# Reshaping a minibinder against a YfiR family protein

The binder covers a patch of a YfiR family protein from Pseudomonadota, where two helical stretches and a neighbouring strand form a largely hydrophobic surface bordered by charged side chains. The structures and binding effects described here all come from computation and are not laboratory results.

Target sequence: MKTALIYKLTKFVTWPERSAGMAPMFVLCVMGGEEMHDALQVLENRQVNNRSIRLLFLDSAEQEMEQCQLVYFSRNGRARIATYLGRLRDSATLTVGDAEGFAGDGGMVEITQHGRRLGFDINLSSAKRSGLSLAAPLLDLANIVEAP

Starting binder, 76 residues: MSERARRRFARRLERLLRRKLRRRPGADSPEGRAIALMELYAEVMAEMPPEERPPREDAKEVFREIFHEVMARDEQ

The predicted pose of the binder on its target:
Amino acid sequence: MKTALIYKLTKFVTWPERSAGMAPMFVLCVMGGEEMHDALQVLENRQVNNRSIRLLFLDSAEQEMEQCQLVYFSRNGRARIATYLGRLRDSATLTVGDAEGFAGDGGMVEITQHGRRLGFDINLSSAKRSGLSLAAPLLDLANIVEAP
Amino acid sequence: MSERARRRFARRLERLLRRKLRRRPGADSPEGRAIALMELYAEVMAEMPPEERPPREDAKEVFREIFHEVMARDEQ
């Protein structure tokens, strides 16, 4: 189940500090993947960087994605993934997805499966552009994707 | 690094990672195991005396090999 992986990946990510208006909660957002909603509820109020997690399940592009510290894009997402990634381009928001090509399309972390092996494709340029830092153990394991 | 030194490092790293992994809560699932391996790799490398550490790229390649071997057995 990918729920635990999404949560645990936050241990390898550092979000930039915000001076004023820093959110008291870590807002974990989910795009698509209605089948995961019940499993994701177990994350409610767990902690990331001493902030409790608040879940937001996004129903459309009109949701307030700018509040999110992490957006998970389910593989059954539509062609709208590219549009949403464009909206988050300059936000300090970690984007995670498991659809093929997610990292090549500008997503930061793509969870991959090659045969029986779990892996990660990372668009490091996208993460750096957003001010996010990814820890060395994750980067050492990942396949670094060079894409816009 | 020499092939002999690389094999010695690989055996040491794999032994330490497998031992620590067996004692790690939450490593029963494939996802938990992957995260645990990354955390333990960072711990083992940080605890290693600087003069015993292989070059970063060699350590990375060895870790990737161990990671995939351990994960392949877990995806039964």

One target helix presents L5, K8 and F12, another presents P137, D140 and L141, and the strand carries R117, L118 and F120. The binder meets them with its second helix, including E31, I35 and M38, and its third, including R56, R64 and F67. Each step makes swaps in the binder and is compared with the parent, the best design up to that point.

## Step 1: E31V/H68N

With E31V/H68N, predicted affinity falls. In the parent, E31 on helix 2 rests against target M1 and L5, and H68 on helix 3 against target R117. Both replacements are shorter and may not reach those partners, but the variant cannot be placed reliably on the target, so its contacts are unknown. The starting design remains the parent.

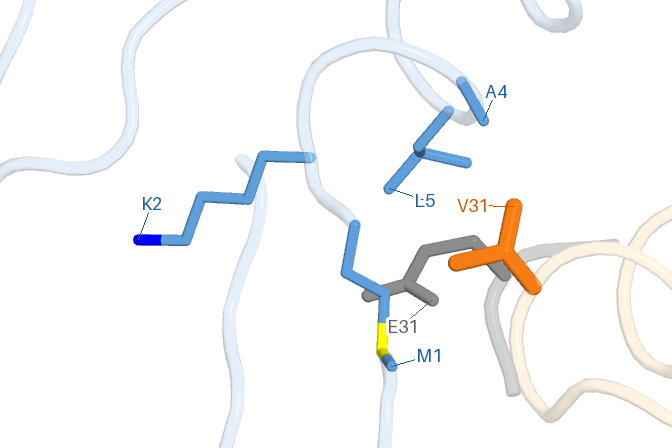
E31V near target M1, K2, A4 and L5, with the old side chain gray, the new one orange and target residues blue. Dashes in these pictures mark polar contacts in a single prediction; the text goes by what most predictions agree on, which may be fewer bonds.

## Step 2: E31T/K60T/F67Q

E31T/K60T/F67Q ranks worse and is dropped. Besides shortening E31, it alters two helix 3 residues: K60, which lies against target D140, and F67, which covers target L141. Glutamine is probably a poorer neighbour for leucine than an aromatic ring is, though without a dependable model of the complex no single swap can be blamed.

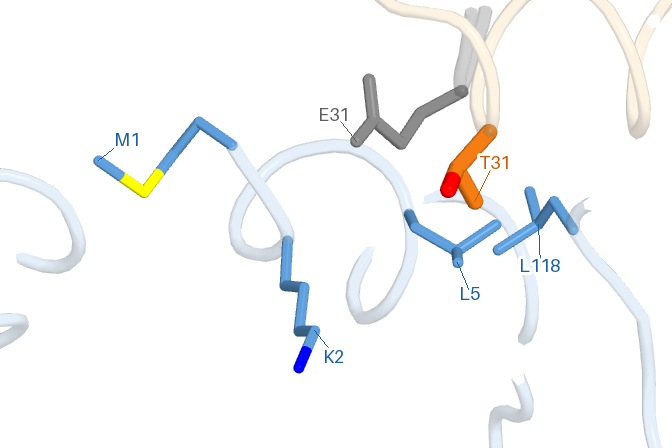
E31T, with the variant overlaid on the parent's pose, near target M1, K2, L5 and L118.

## Step 3: L17Y/F67Y

L17Y/F67Y is predicted to be advantageous and becomes the parent. Y67 keeps the ring contact with target L141 and adds a hydrogen bond to the backbone of target L118. Tyrosine suits a place where a hydrophobic surface meets a strand's polar backbone, since it can engage both. Position 17 on helix 1 has no lasting target contact before or after, so Y67 is the likelier cause, although the swaps are not tested apart.

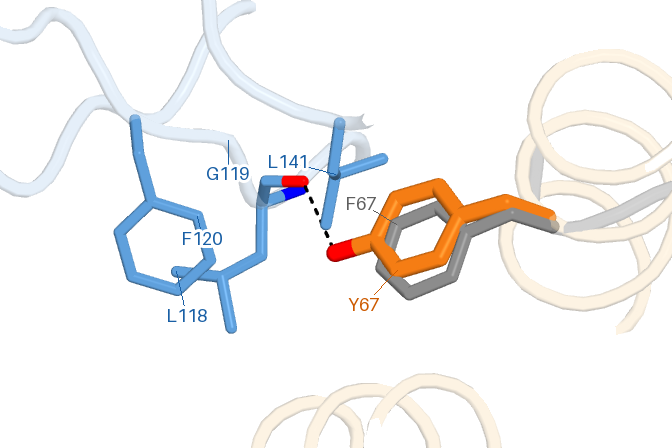
F67Y among target L118, G119, F120 and L141.

## Step 4: K60E/H68S

Predicted affinity drops sharply with K60E/H68S, and the parent stays. K60 lies against target D140, so glutamate would bring two negative charges together. H68 only grazes target R117 in this parent, which makes repulsion at position 60 the more plausible explanation. The variant's placement is too uncertain to confirm it.

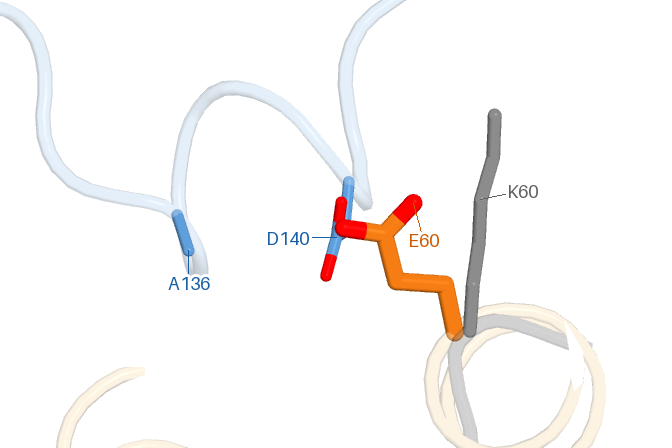
K60E, with the variant overlaid on the parent's pose, beside target A136 and D140.

## Step 5: M38W/A72L

M38W/A72L scores far below the parent and is set aside. M38 on helix 2 sits at the centre of the hydrophobic patch, touching target F12, F120, P137, L138 and L141, while A72 on helix 3 makes no regular target contact. No trustworthy complex emerges. A rigid indole may be too bulky for a space that flexible methionine can follow.

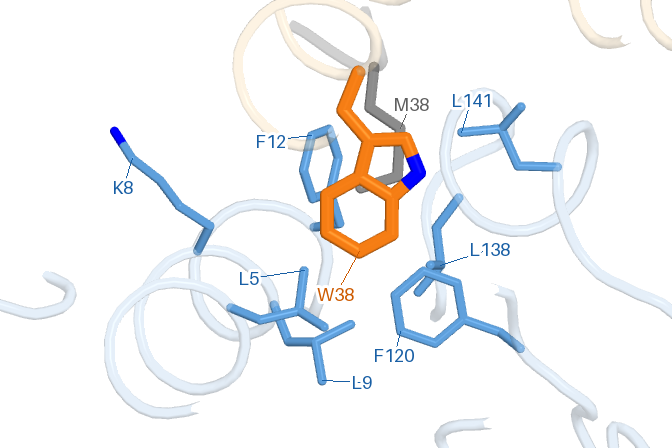
M38W surrounded by target L5, K8, L9, F12, F120, L138 and L141.

## Step 6: E31K/M38G

E31K/M38G is expected to hurt badly, so neither swap is kept. Glycine removes the side chain that fills the central patch and also tends to weaken helices. Lysine reverses the charge at position 31, which touches target M1 and L5 and lies near target K2. The binding mode is unresolved, but steps 5 and 6 together suggest that position 38 needs a side chain of the right size.

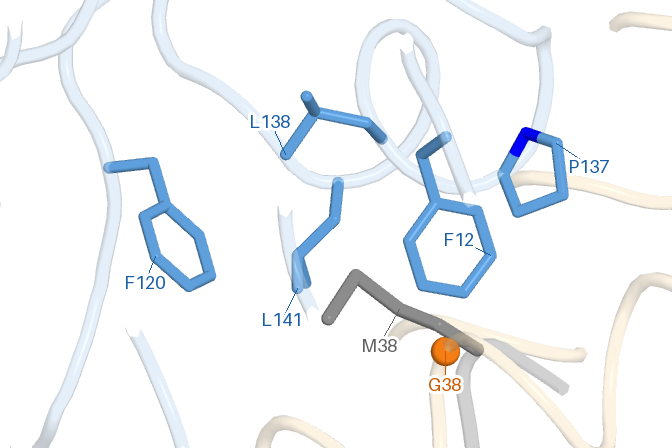
M38G, with the variant overlaid on the parent's pose, facing target F12, F120, P137, L138 and L141.

## Step 7: A34L/M71Q

A34L/M71Q brings a large rise in predicted affinity and gives the next parent. A34 on helix 2 only brushes target L118, whereas L34 fits against target L5, L118 and F120. Position 71 on helix 3 stays peripheral, its faint contacts moving from target R116 and L118 to R116 and R117. The gain therefore probably comes from leucine filling a hydrophobic gap.

Neighbouring contacts shift too. Binder E31 trades target L5 for K2, and binder M38 trades target L138 for K8. Binder L37 reaches target L141, while binder R64 loses its hydrogen bond to that residue's backbone.

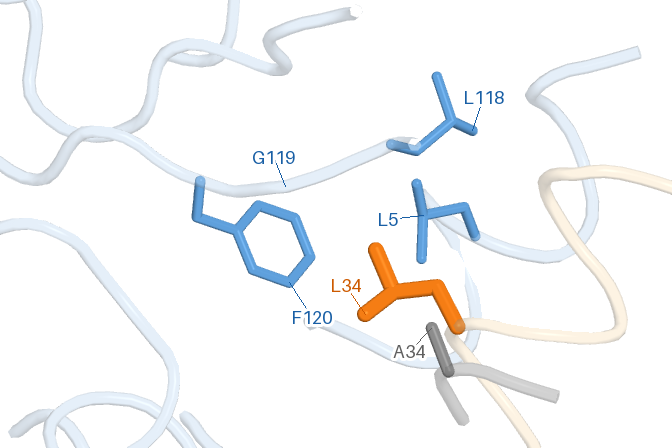
A34L beside target L5, L118, G119 and F120.

## Step 8: P30Y/R56A

P30Y/R56A ranks much worse and is not carried forward. P30 on helix 2 leans on target R116 and L118. Y30 keeps both, reaches target Q113 and forms a hydrogen bond with R116, and binder E31 rearranges nearby. On helix 3, however, A56 gives up the salt bridge that R56 makes with target D140. That loss may outweigh the added contacts, though replacing proline could carry its own cost.

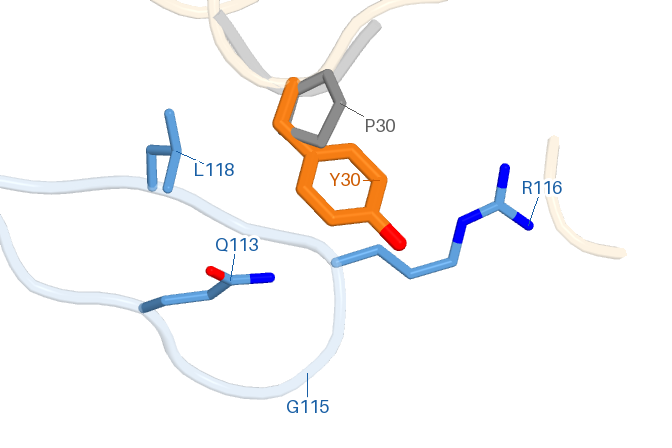
P30Y near target Q113, G115, R116 and L118.

## Step 9: E47T/F63V/R64L

E47T/F63V/R64L scores above the parent and replaces it. R64 forms hydrogen bonds to the backbone of target D140 and A142; L64 instead makes a nonpolar contact with target L141. Position 63 on helix 3 skims that leucine with either side chain, and position 47 on helix 2 stays off the interface. Binder A42 gains target F12 and binder R56 settles against target D140, while binder L37 loses target L141. Better hydrophobic fit is a possible reason, but the three swaps share the credit.

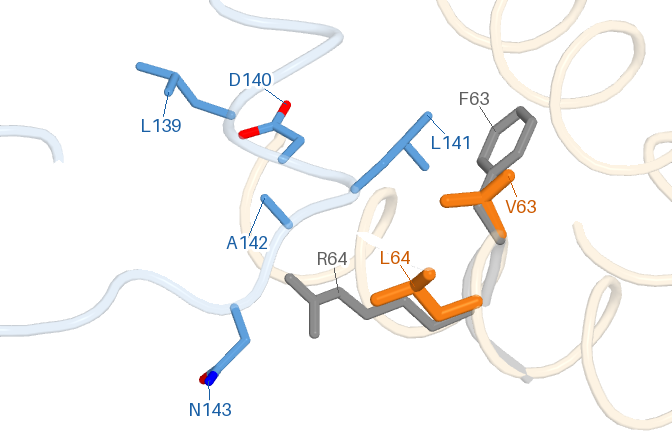
R64L and F63V alongside target L139, D140, L141, A142 and N143.

## Step 10: K60R/L64R/I66V

K60R/L64R/I66V is predicted to be tolerated, with essentially no change, and the parent is retained. R60 keeps lysine's contact with target D140 and adds hydrogen bonds to the backbone of target D140 and A142. R64 exchanges leucine's nonpolar contact for bonds to the backbone of target L141 and A142. Position 66 on helix 3 remains out of contact. The polar and nonpolar arrangements appear to balance here.

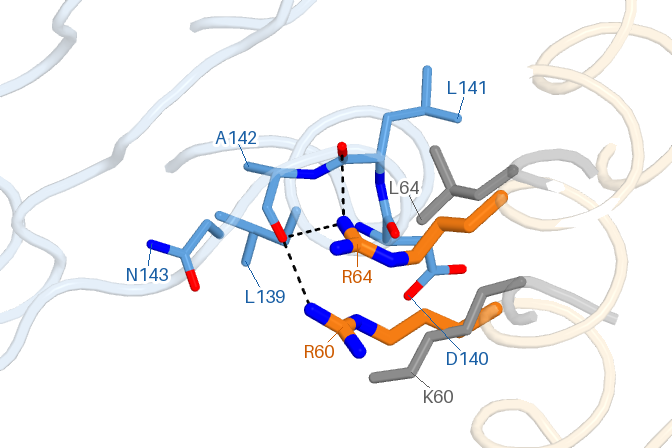
K60R and L64R alongside target L139, D140, L141, A142 and N143.

## Step 11: R18D/L64R

For R18D/L64R, predicted affinity falls steeply, leaving the parent in place. R64 again swaps the contact with target L141 for backbone bonds, this time to target D140 and A142. Binder Y41 loses target L141, R56 sits less closely against target D140, and Y67 yields target R117 to binder Q71 and E75.

Because R64 is tolerated in step 10, it cannot simply take the blame. Position 18 on helix 1 is outside the interface, so its charge reversal might act through the binder's own fold or overall charge. The contacts leave this open.

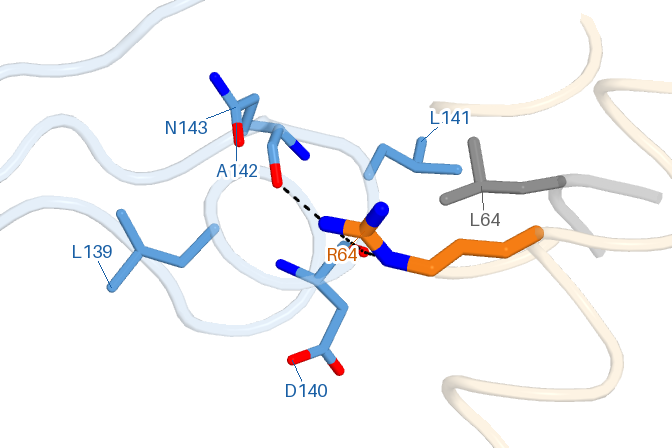
L64R next to target L139, D140, L141, A142 and N143.

## Step 12: A5K/D28G

A5K/D28G ranks level with the parent and is not adopted. Position 5 on helix 1 does not engage the target, and loop position 28 has only a glancing contact with target R116 as either aspartate or glycine. An unchanged prediction fits swaps so far out on the margins.

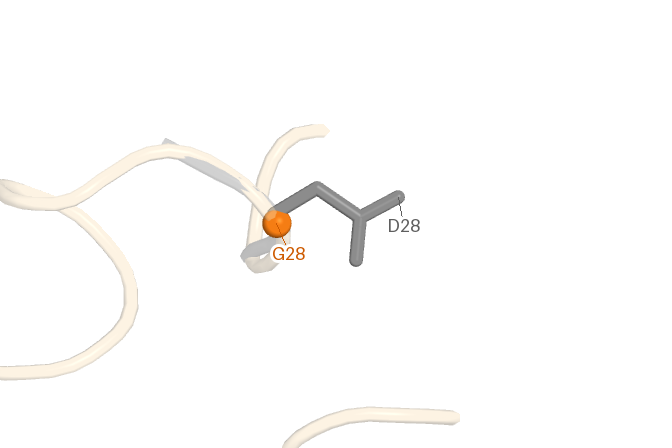
D28G, with no target residue close enough to be drawn.

## Step 13: P30W/E39Y

P30W/E39Y is predicted to be very damaging and is discarded. In the parent, P30 lies against target R116 and L118, and E39 on helix 2 forms a salt bridge with target K8. Tyrosine cannot supply that negative charge, and tryptophan may crowd the target strand. Both ideas are tentative, since the complex is not modelled with confidence.

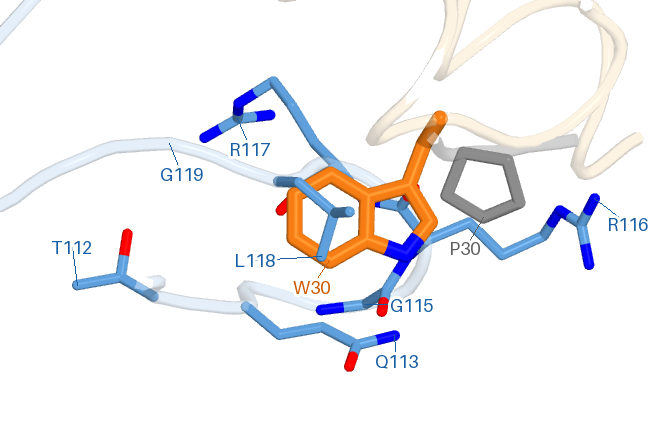
P30W, with the variant overlaid on the parent's pose, near the target stretch from T112 to G119.

## Step 14: A42L/R56M

A42L/R56M scores well below the parent, a large loss, and is left behind. L42 on helix 2 touches target F12 and P137 just as alanine does, so its extra bulk finds no new partner. M56 is long but uncharged, and the salt bridge to target D140 dwindles to a faint contact. As in step 8, the lost charge pair is a likely contributor.

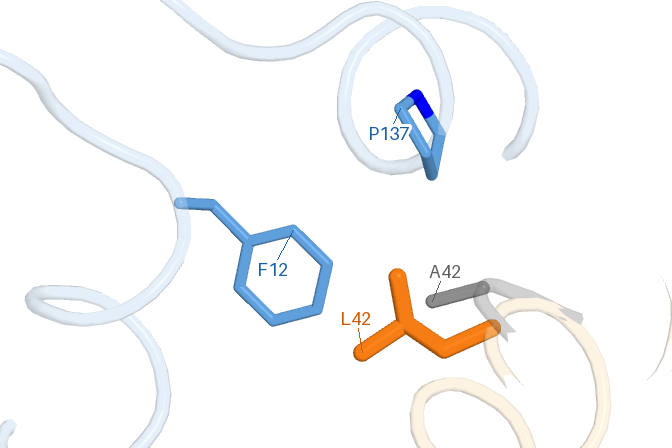
A42L beside target F12 and P137.

## Step 15: Y41N/A42I/R56K

Y41N/A42I/R56K is expected to hurt, and the parent holds. Y41 on helix 2 covers target P137, D140 and L141 and forms a hydrogen bond with D140. N41 keeps that bond and the L141 contact, and bonds to the P137 backbone, but offers less surface. I42 retains target F12 and loses P137, while binder H68 loses its hydrogen bond to target R117. Although still positive, K56 no longer holds target D140, suggesting that arginine's reach and shape matter along with its charge.

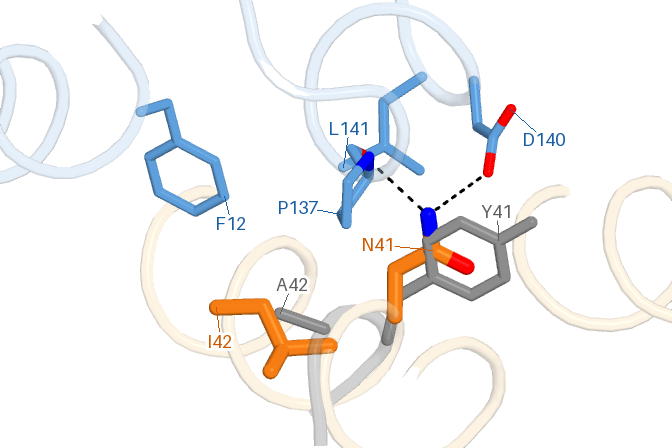
Y41N and A42I near target F12, P137, D140 and L141.

## Step 16: E39L/R56M

E39L/R56M ranks far worse and is not kept. The swaps remove the binder's charges from both the E39 salt bridge with target K8 and the R56 salt bridge with target D140. The variant has no reliable placement, consistent with these pairs helping to orient the helices.

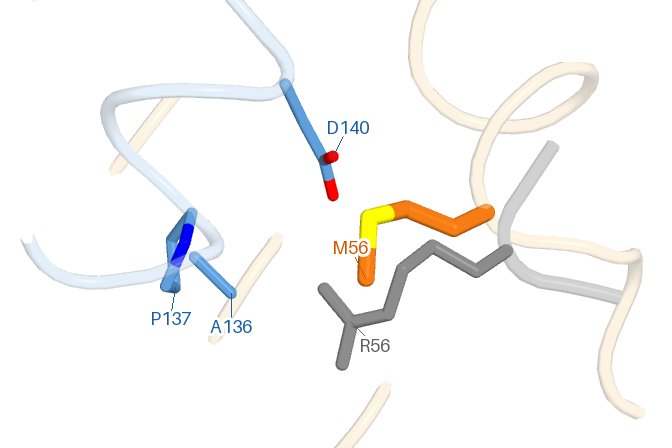
R56M, with the variant overlaid on the parent's pose, near target A136, P137 and D140.

## What this target wants from a binder

The best design is the parent from step 9, carrying L17Y/A34L/E47T/F63V/R64L/Y67F reversed to F67Y/M71Q. It ranks far better than the start, and its interface is predicted with confidence.

Final binder: MSERARRRFARRLERLYRRKLRRRPGADSPEGRLIALMELYAEVMATMPPEERPPREDAKEVVLEIYHEVQARDEQ

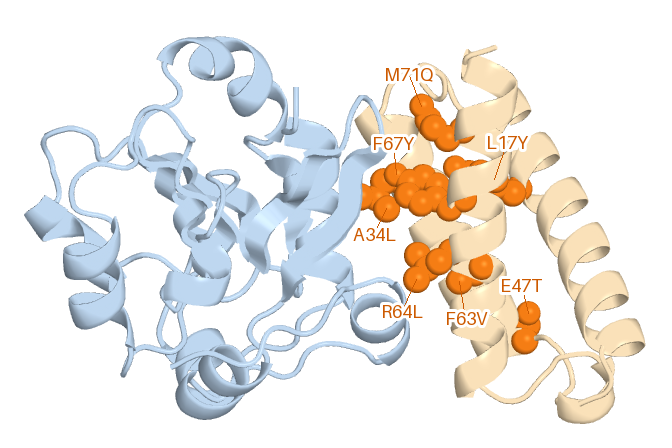
The whole final complex, with the target pale blue, the binder pale orange and side chains that differ from the start as orange spheres.

The predictions favor a hydrophobic centre of medium-sized side chains on helix 2. Binder L34 meets target L5, L118 and F120, I35 meets target A4, L5 and K8, and M38 meets target K8, F12, F120 and L141. Alanine is enough at position 42, against target F12 and P137.

Around that centre, they favor complementary charges: binder E39 for target K8, and binder R56 for target D140, with a positive residue at 60 nearby. Tyrosines combine surface contact with hydrogen bonding, Y41 to target D140 and Y67 to the target L118 backbone. Binder P30, E31 and H68 cover the rim at target R116, M1 and R117, respectively. Position 64 accepts leucine or, in one combination, arginine.

The predictions argue against removing either salt bridge, placing an acid at 60, using glycine or tryptophan at 38, enlarging 30 or 42, and replacing E31. Every such swap comes with others, so these are trends rather than isolated effects.